Editing a nanobody against a Chryseobacterium sorting domain

A leucine on one strand of the target marked the centre of the site, with a leucine-bearing loop to one side and a lysine on a nearby strand. The target was a secretion system C-terminal sorting domain-containing protein from Chryseobacterium, and the binder was a nanobody, numbered sequentially along its chain. All structures and outcomes here came from computation, so they are plausible predictions that no measurement has verified.

Target sequence: MSLPNPTIDILNIKTDSKINSVSVVDLTGRKVNVRLDSDKVDVRSLPAGTYLINVETKDGISTEKFIKK

Starting nanobody: QVQLQESGGGLVQAGGSLRLSCAASGSISRIILYGWYRQAPGKQRELLASIFVDGSTTYADSVKDRFTISRDNAKNTVYLQINSLKPEDTAVYYCNSITVTRRGDFEHYWGQGTQVTVSS

Computed backbone of the complex, before any changes:
């Protein structure tokens, strides 16, 4: 799984499997709301900063860091 | 399932330095980042610095010139070097870690805090 880093509006998730869900927190662990559309996560509403994302597929959960500009 | 123990606080004169330590034990393989926070009397707890397991760091603007977060993987210990101390830095300093569970939940663990007091 790979993520573009940094990102501005859309985080594109490169994976071989269908993405079932995502969850995103900021560095303090506060959950933030994002919209998932297929393999794209809309991060436009997030303040600039560093975030953690969990990506659920049939193969399990992957955790990645991304930077929003 | 993660225990954090801070140490290294104390009384220091303005302009001085301290190195705070945070020793981690327990289920530490699930930790994805550590953070240092502080809370002064009557103020909200504030995030000062974070270090990710990949070694990258972030800092609050208020401290980025004077504070440095670092990690010793062999000792499972995170440090906060705090330089050029001012009376305004007087606070309890807390270590925090974030883990990810097998179910994909983010969990926080906190130390008990260590007091830093800066005299003029």
């Amino acid at each position: 799984m790979s993520l573009p880093n940094p990102t501005i509006d859309i985080l594109n998730i490169k994976t071989d499997s269908k993405i079932n869900s995502v969850s995103v927190v900021d560095l303090t662990g506060r959950k933030v709301n994002v919209r998932l559309d297929s393999d794209k996560v809309d991060v436009r509403s997030l303040p600039a900063g560093t975030y953690l994302i969990n990506v659920e597929t049939k193969d399990g959960i992957s955790t990645e860091k991304f930077i929003k500009k | 399932q993660v225990q954090l123990q801070e140490s290294g606080g104390g009384l220091v004169q303005a302009g001085g330095s301290l190195r705070l330590s945070c020793a981690a034990s327990g289920s530490i393989s699930r930790i994805i980042l550590y953070g240092w926070y502080r809370q002064a009397p009557g103020k909200q707890r504030e995030l000062l610095a974070s270090i990710f397991v990949d070694g990258s760091t972030t800092y609050a603007d208020s401290v980025k010139d004077r504070f440095t977060i670092s990690r010793d993987n062999a000792k499972n210990t995170v440090y906060l070097q705090i330089n050029s101390l001012k009376p305004e830095d007087t606070a309890v300093y807390y270590c925090n870690s974030i883990t990810v569970t097998r179910r994909g939940d983010f969990e926080h663990y906190w130390g008990q805090g260590t007091q830093v007091t800066v005299s003029s």

In the starting model, binder Ile32 and Leu33 of CDR1, Phe52 of CDR2 and Phe106 of CDR3 gathered around target Leu52, and binder Asp54 formed a salt bridge with target Lys65. Each design was compared with the parent sequence, meaning the best one up to that point.

The first design was T58I/V100S. Binder Thr58 in CDR2 had rested against target Leu27, and Val100 in CDR3 against target Thr63. The pair was predicted to bind much more tightly and became the parent sequence. Ile58 reached target Thr50 as well as Leu27, while Ser100 hydrogen-bonded to target Asn54 and Thr63. Nearby, binder Phe106 gained target Ile53, and framework Leu47 shifted from target Thr28 to Leu27. A greasier side chain by the leucine and a hydroxyl by the polar pair both made chemical sense, but their shares could not be separated.

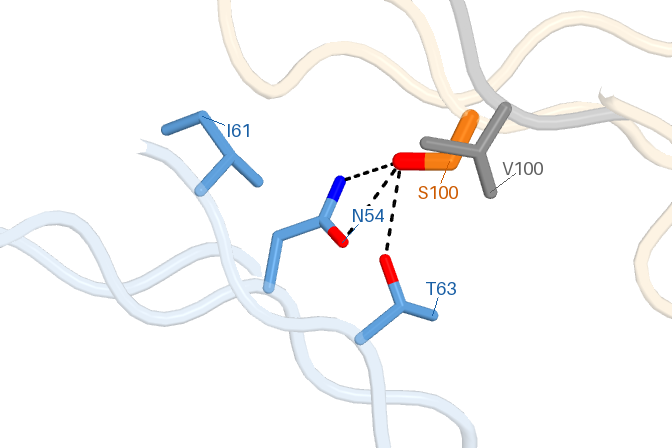
V100S beside target Asn54, Ile61 and Thr63, with the old side chain gray, the new one orange and target residues blue. Only one of the repeated predictions is pictured each time, with dashes for its possible hydrogen bonds; some don't hold up in repeat predictions, and the text doesn't count them.

Next came L33I/S50F/I98F. Binder Leu33 had lain against target Leu52, Ser50 in CDR2 had grazed target Leu27, and Ile98 in CDR3 had lightly touched the Asp26 to Gly29 stretch and Leu52. Put simply, the edits made the binder stick far less tightly in the prediction. No reliable pose emerged. Two new rings may have overcrowded the space around the target's leucines, though no single edit could be blamed.

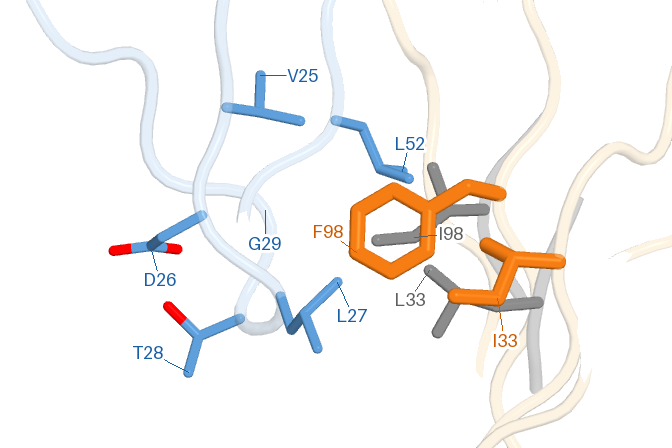
I98F and L33I near target Leu27, Thr28, Gly29 and Leu52.

I32T/D54F/F106Y touched all three CDRs. Binder Ile32 had contacted target Leu52 and Thr63, Asp54 had paired with target Lys65, and Phe106 had covered target Val25, Leu52, Ile53, Asn54 and Thr63. With these edits, the binder appeared in the model to bind far less tightly. Its placement was uncertain. Removing the charge opposite the lysine and adding hydroxyls at two packing positions were all possible causes.

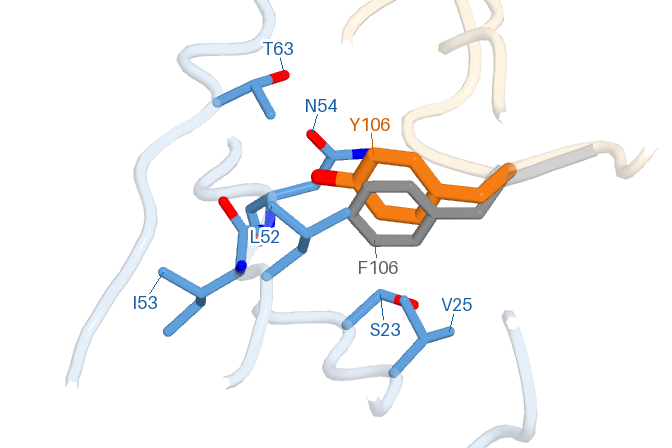
F106Y, laid onto the earlier design's pose, with target Val25, Leu52, Ile53, Asn54 and Thr63.

In L33F/I58V/G104R, the outgoing binder residues were Leu33, on target Leu52; Ile58, on target Leu27 and Thr50; and Gly104 of CDR3, which made a backbone hydrogen bond to target Asn54. Predicted binding was much looser, and the model settled on no dependable complex. Glycine permits backbone turns that other residues resist, so its loss may have mattered, as may the altered packing against either leucine.

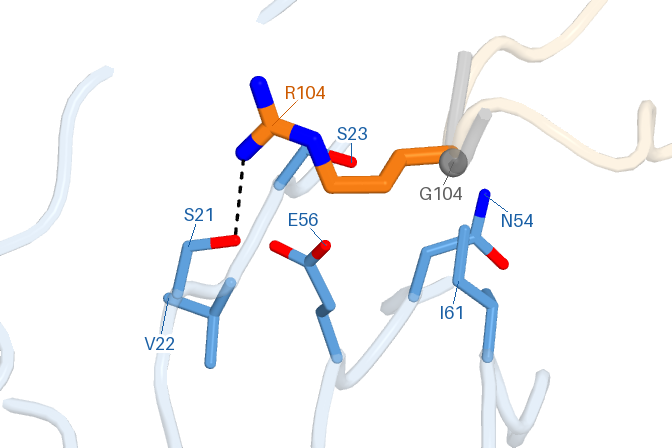
G104R near target Ser21, Ser23, Asn54 and Glu56.

I28V shortened a CDR1 side chain that had no lasting contact with the target. Put simply, the binder was expected to stick about as before, and the parent sequence stayed. Val28 also stood clear of the target, which probably explained the indifference, although binder Leu33 picked up target Leu27.

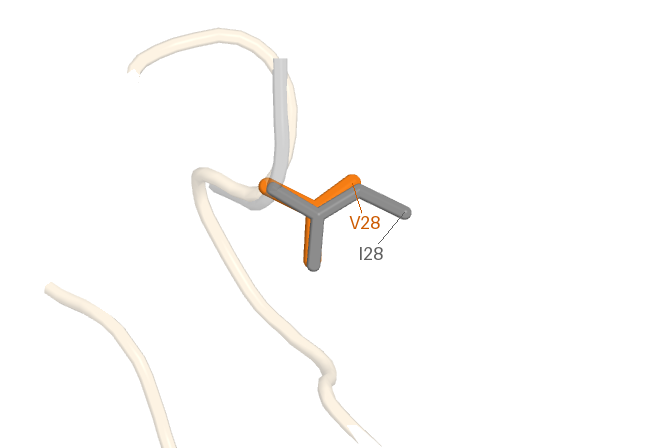
I28V, with no target residue close enough to be drawn.

S56I/I98S/F106P replaced binder Ser56 of CDR2, hydrogen-bonded to target Lys65, along with Ile98, lightly touching the Leu27 loop, and Phe106, spread over the Val25 and Leu52 patch. With these edits, computed binding was far weaker. No trustworthy pose remained. The design had given up a polar partner and two hydrophobic side chains at once, and proline might also have distorted CDR3.

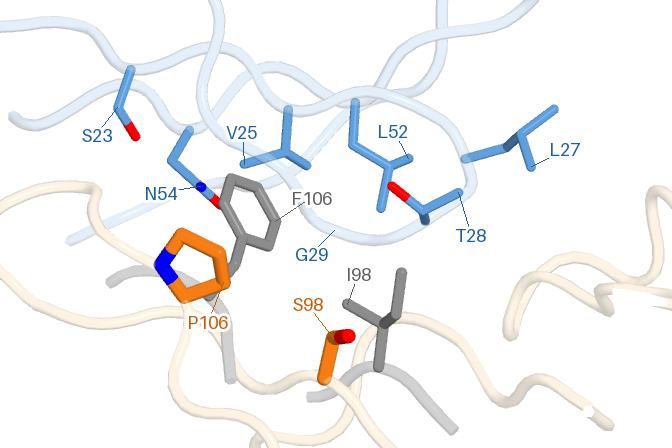
F106P and I98S with target Val25, Leu27, Leu52 and Asn54.

I98V/S100N/G104P lay wholly in CDR3. Binder Ile98 had skimmed the target loop and Leu52, Ser100 had hydrogen-bonded to target Asn54 and Thr63, and the Gly104 backbone had bonded to Asn54. The design was predicted to bind much more loosely and could not be placed with confidence. Proline restricts the backbone and lacks an amide hydrogen, so it may have upset the approach to Asn54, but the other edits remained suspects.

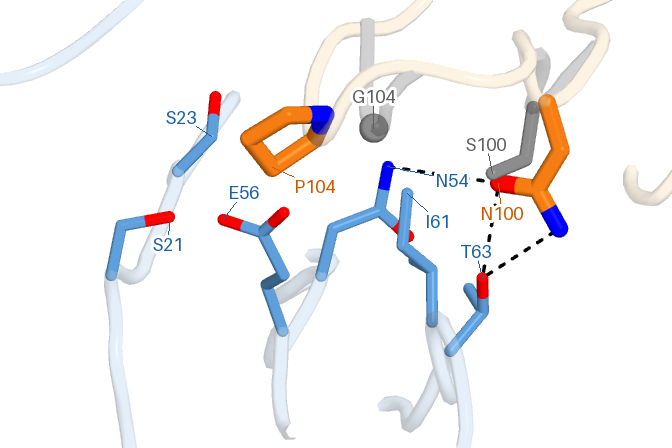
G104P and S100N near target Asn54, Ile61 and Thr63.

L33I was then tried alone, at the binder leucine resting on target Leu52. Put simply, it made the modelled binder stick less tightly, and it was dropped. Ile33 only brushed target Leu27 and Leu52, while binder Phe106 gained target Ser23. Isoleucine is as large as leucine but branches closer to the backbone, so shape seemed to matter as well as hydrophobicity.

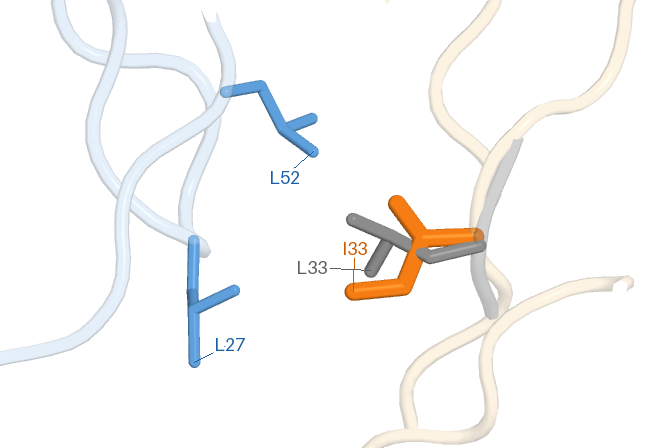
L33I beside target Leu27 and Leu52.

I32A trimmed the neighbouring CDR1 residue, which had touched target Leu52 and Thr63. With I32A, the binder appeared to bind more tightly in the model, and this became the parent sequence. Ala32 kept Leu52 and let go of Thr63. Binder Leu33 gained target Leu27, Phe52 gained target Thr50, and Asp105 formed a backbone hydrogen bond to target Asn54, while framework Tyr37 lost target Thr28. The smaller side chain may have let the surrounding loops seat more closely.

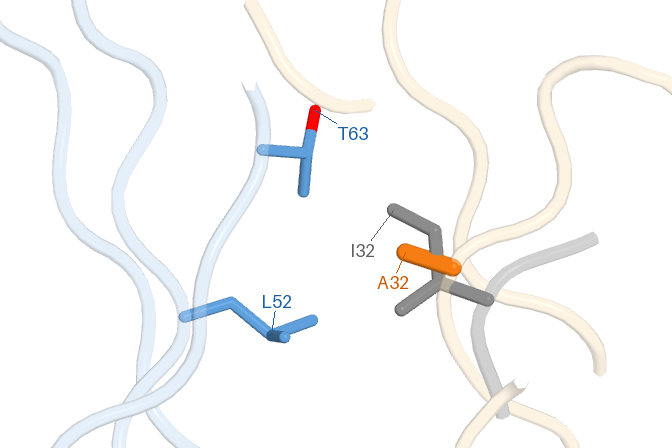
I32A beside target Leu52 and Thr63.

I58A made the same substitution in CDR2, where binder Ile58 had lain across target Leu27 and Thr50. It was predicted to bind more loosely than the parent sequence. Ala58 scarcely reached Leu27 and lost Thr50, and a new contact between binder Leu47 and target Thr28 evidently did not compensate. This position seemed to need a side chain long enough to span both target residues.

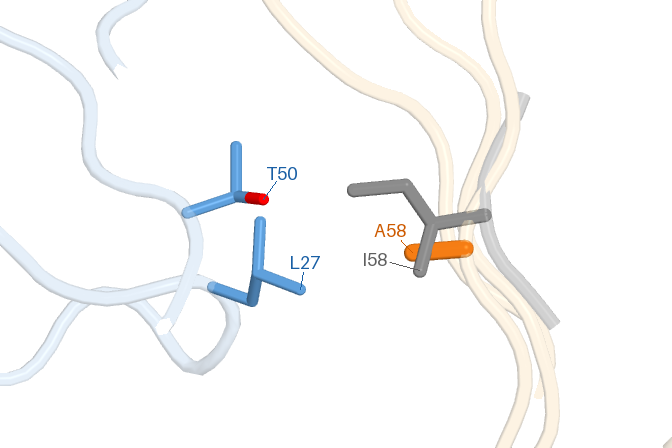
I58A beside target Leu27 and Thr50.

L33V shortened binder Leu33, which now bridged target Leu27 and Leu52. Put simply, the binder was expected to stick less tightly, so leucine stayed. Val33 kept only a faint touch on Leu52. Like isoleucine, valine branches early, and it apparently lacked the reach to fill the gap between the target's leucines.

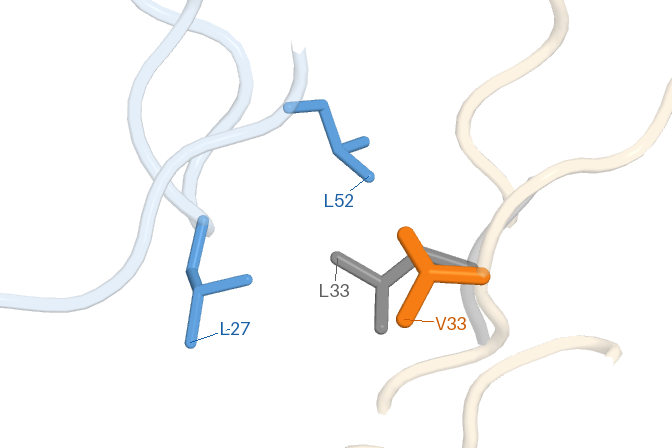
L33V beside target Leu27 and Leu52.

I28V returned, now on the Ala32 background, where binder Ile28 still had no steady contact. With I28V, predicted binding was about as tight as before, and the edit was not adopted. Val28 again stayed off the target, consistent with a position outside the interface.

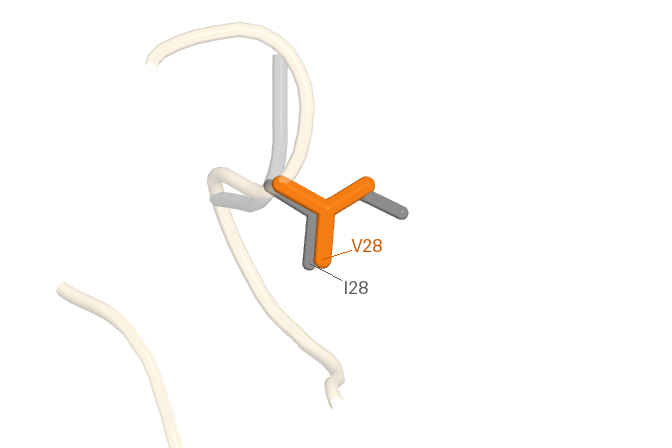
I28V, without any target residue near enough to show.

I28V/S56N/H108T combined that edit with changes at binder Ser56, hydrogen-bonded to target Lys65, and His108 of CDR3, by then only grazing target Thr28 and Gly29. The design was predicted to bind more tightly, and all three edits entered the parent sequence. Asn56 lay against Lys65 without the hydrogen bond, Thr108 still only grazed the loop, and Val28 remained clear. Binder Ile98 now sat firmly on target Leu27. Since I28V alone had changed little, the gain more likely involved the other edits, but the contacts did not clearly explain it.

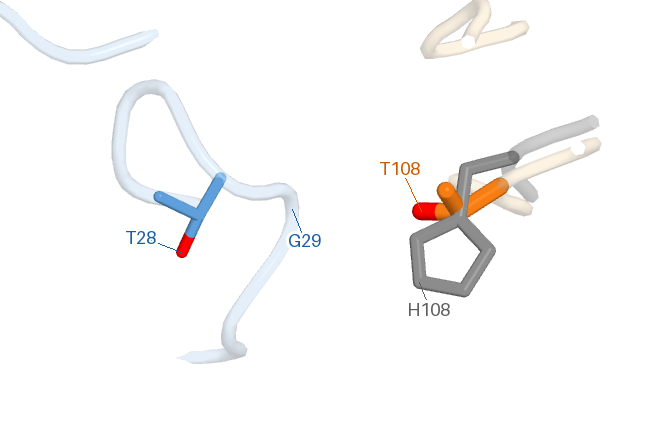
H108T beside target Thr28 and Gly29.

S50Y/I98R/G104Q enlarged binder Ser50, which had just reached target Leu27; Ile98, which had packed against target Leu27, Thr28, Gly29 and Leu52; and Gly104, backbone-bonded to target Asn54. Put simply, the modelled binder stuck far less tightly. It also took a different pose. Tyr50 lay on target Asn54 and hydrogen-bonded to Thr63, Arg98 met target Leu52 and Thr63, and Gln104 lay on target Leu27 with a backbone bond to Thr50. The larger, polar side chains probably could not fit the original arrangement.

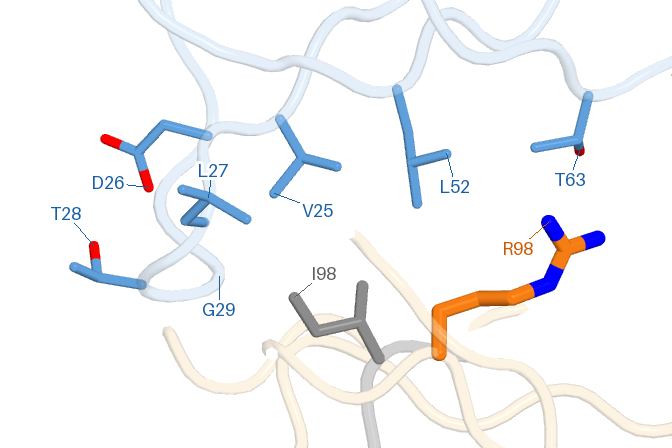
I98R with target Leu27, Thr28, Gly29, Leu52 and Thr63.

I98A changed only binder Ile98, wedged between the target's Leu27 loop and Leu52. With I98A, the binder appeared to bind less tightly in the prediction, and isoleucine was kept. Ala98 lost the loop and hardly touched Leu52, though binder Tyr37 regained target Thr28. A methyl group probably left this hydrophobic space underfilled.

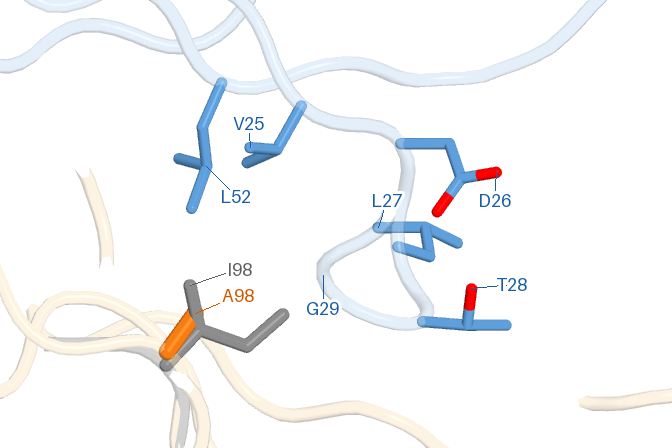
I98A with target Leu27, Thr28, Gly29 and Leu52.

S50L/I98F/G104S revisited binder Ser50 at the edge of target Leu27, Ile98 between that loop and Leu52, and Gly104 beside target Asn54. Binding was predicted to be much looser, with no credible pose. As in the earlier designs that enlarged positions 50 and 98 together, crowding was a plausible cause, though losing the glycine could also have contributed.

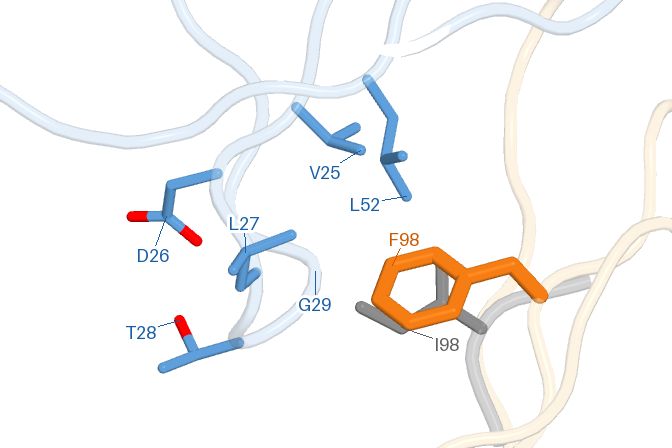
I98F with target Val25, Leu27, Thr28 and Leu52.

L33G removed the binder side chain spanning target Leu27 and Leu52. Put simply, the binder was expected to stick far less tightly, and the edit was discarded. Gly33 made no lasting contact. Binder Ala32 lost target Leu52, Phe52 lost target Thr50, and the salt bridge from binder Asp54 to target Lys65 disappeared. Binder Tyr37 instead touched target Thr28 and hydrogen-bonded to the Leu27 backbone. The spread of losses suggested that Leu33 helped position its neighbours, and glycine may also have loosened CDR1.

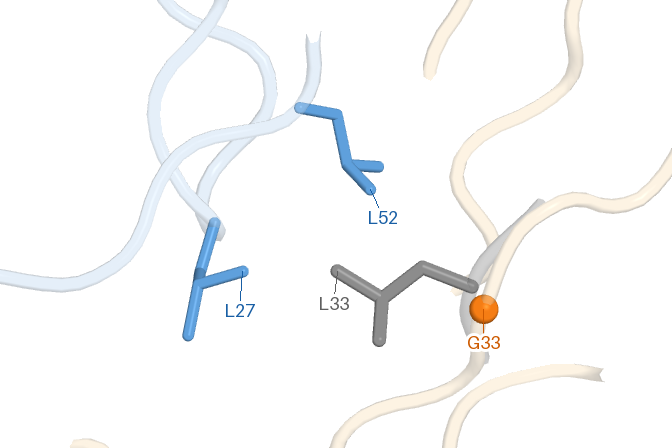
L33G beside target Leu27 and Leu52.

The best design overall carried I28V/I32A/S56N/T58I/V100S/H108T. It was predicted to bind far more tightly than the starting nanobody, with a confidently modelled interface.

Final nanobody: QVQLQESGGGLVQAGGSLRLSCAASGSVSRIALYGWYRQAPGKQRELLASIFVDGNTIYADSVKDRFTISRDNAKNTVYLQINSLKPEDTAVYYCNSITSTRRGDFETYWGQGTQVTVSS

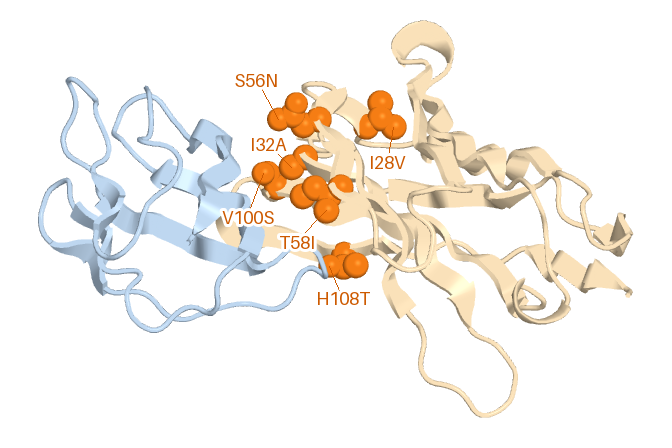
The whole final complex, with the target pale blue, the binder pale orange and side chains that differ from the start as orange spheres.

For this target, the predictions favored well-fitted hydrophobic cover over Leu27 and Leu52. The clearest evidence supported leucine at binder position 33, isoleucine rather than alanine at 58 and 98, and a small alanine at 32. Binder Phe52 and Phe106 completed the cover, although neither was tested alone. Around it, the favored design placed binder Asp54 and Asn56 at target Lys65, Ser100 at target Asn54 and Thr63, and the backbones of Gly104 and Asp105 at target Asn54. Binder position 28 accepted isoleucine or valine.

The predictions argued against shortening binder positions 33, 58 or 98, and against early branching at 33. They also disfavored every combination that put bulk at 50 and 98 or replaced Asp54, Gly104 or Phe106, though those warnings applied to groups of edits rather than to any one alone.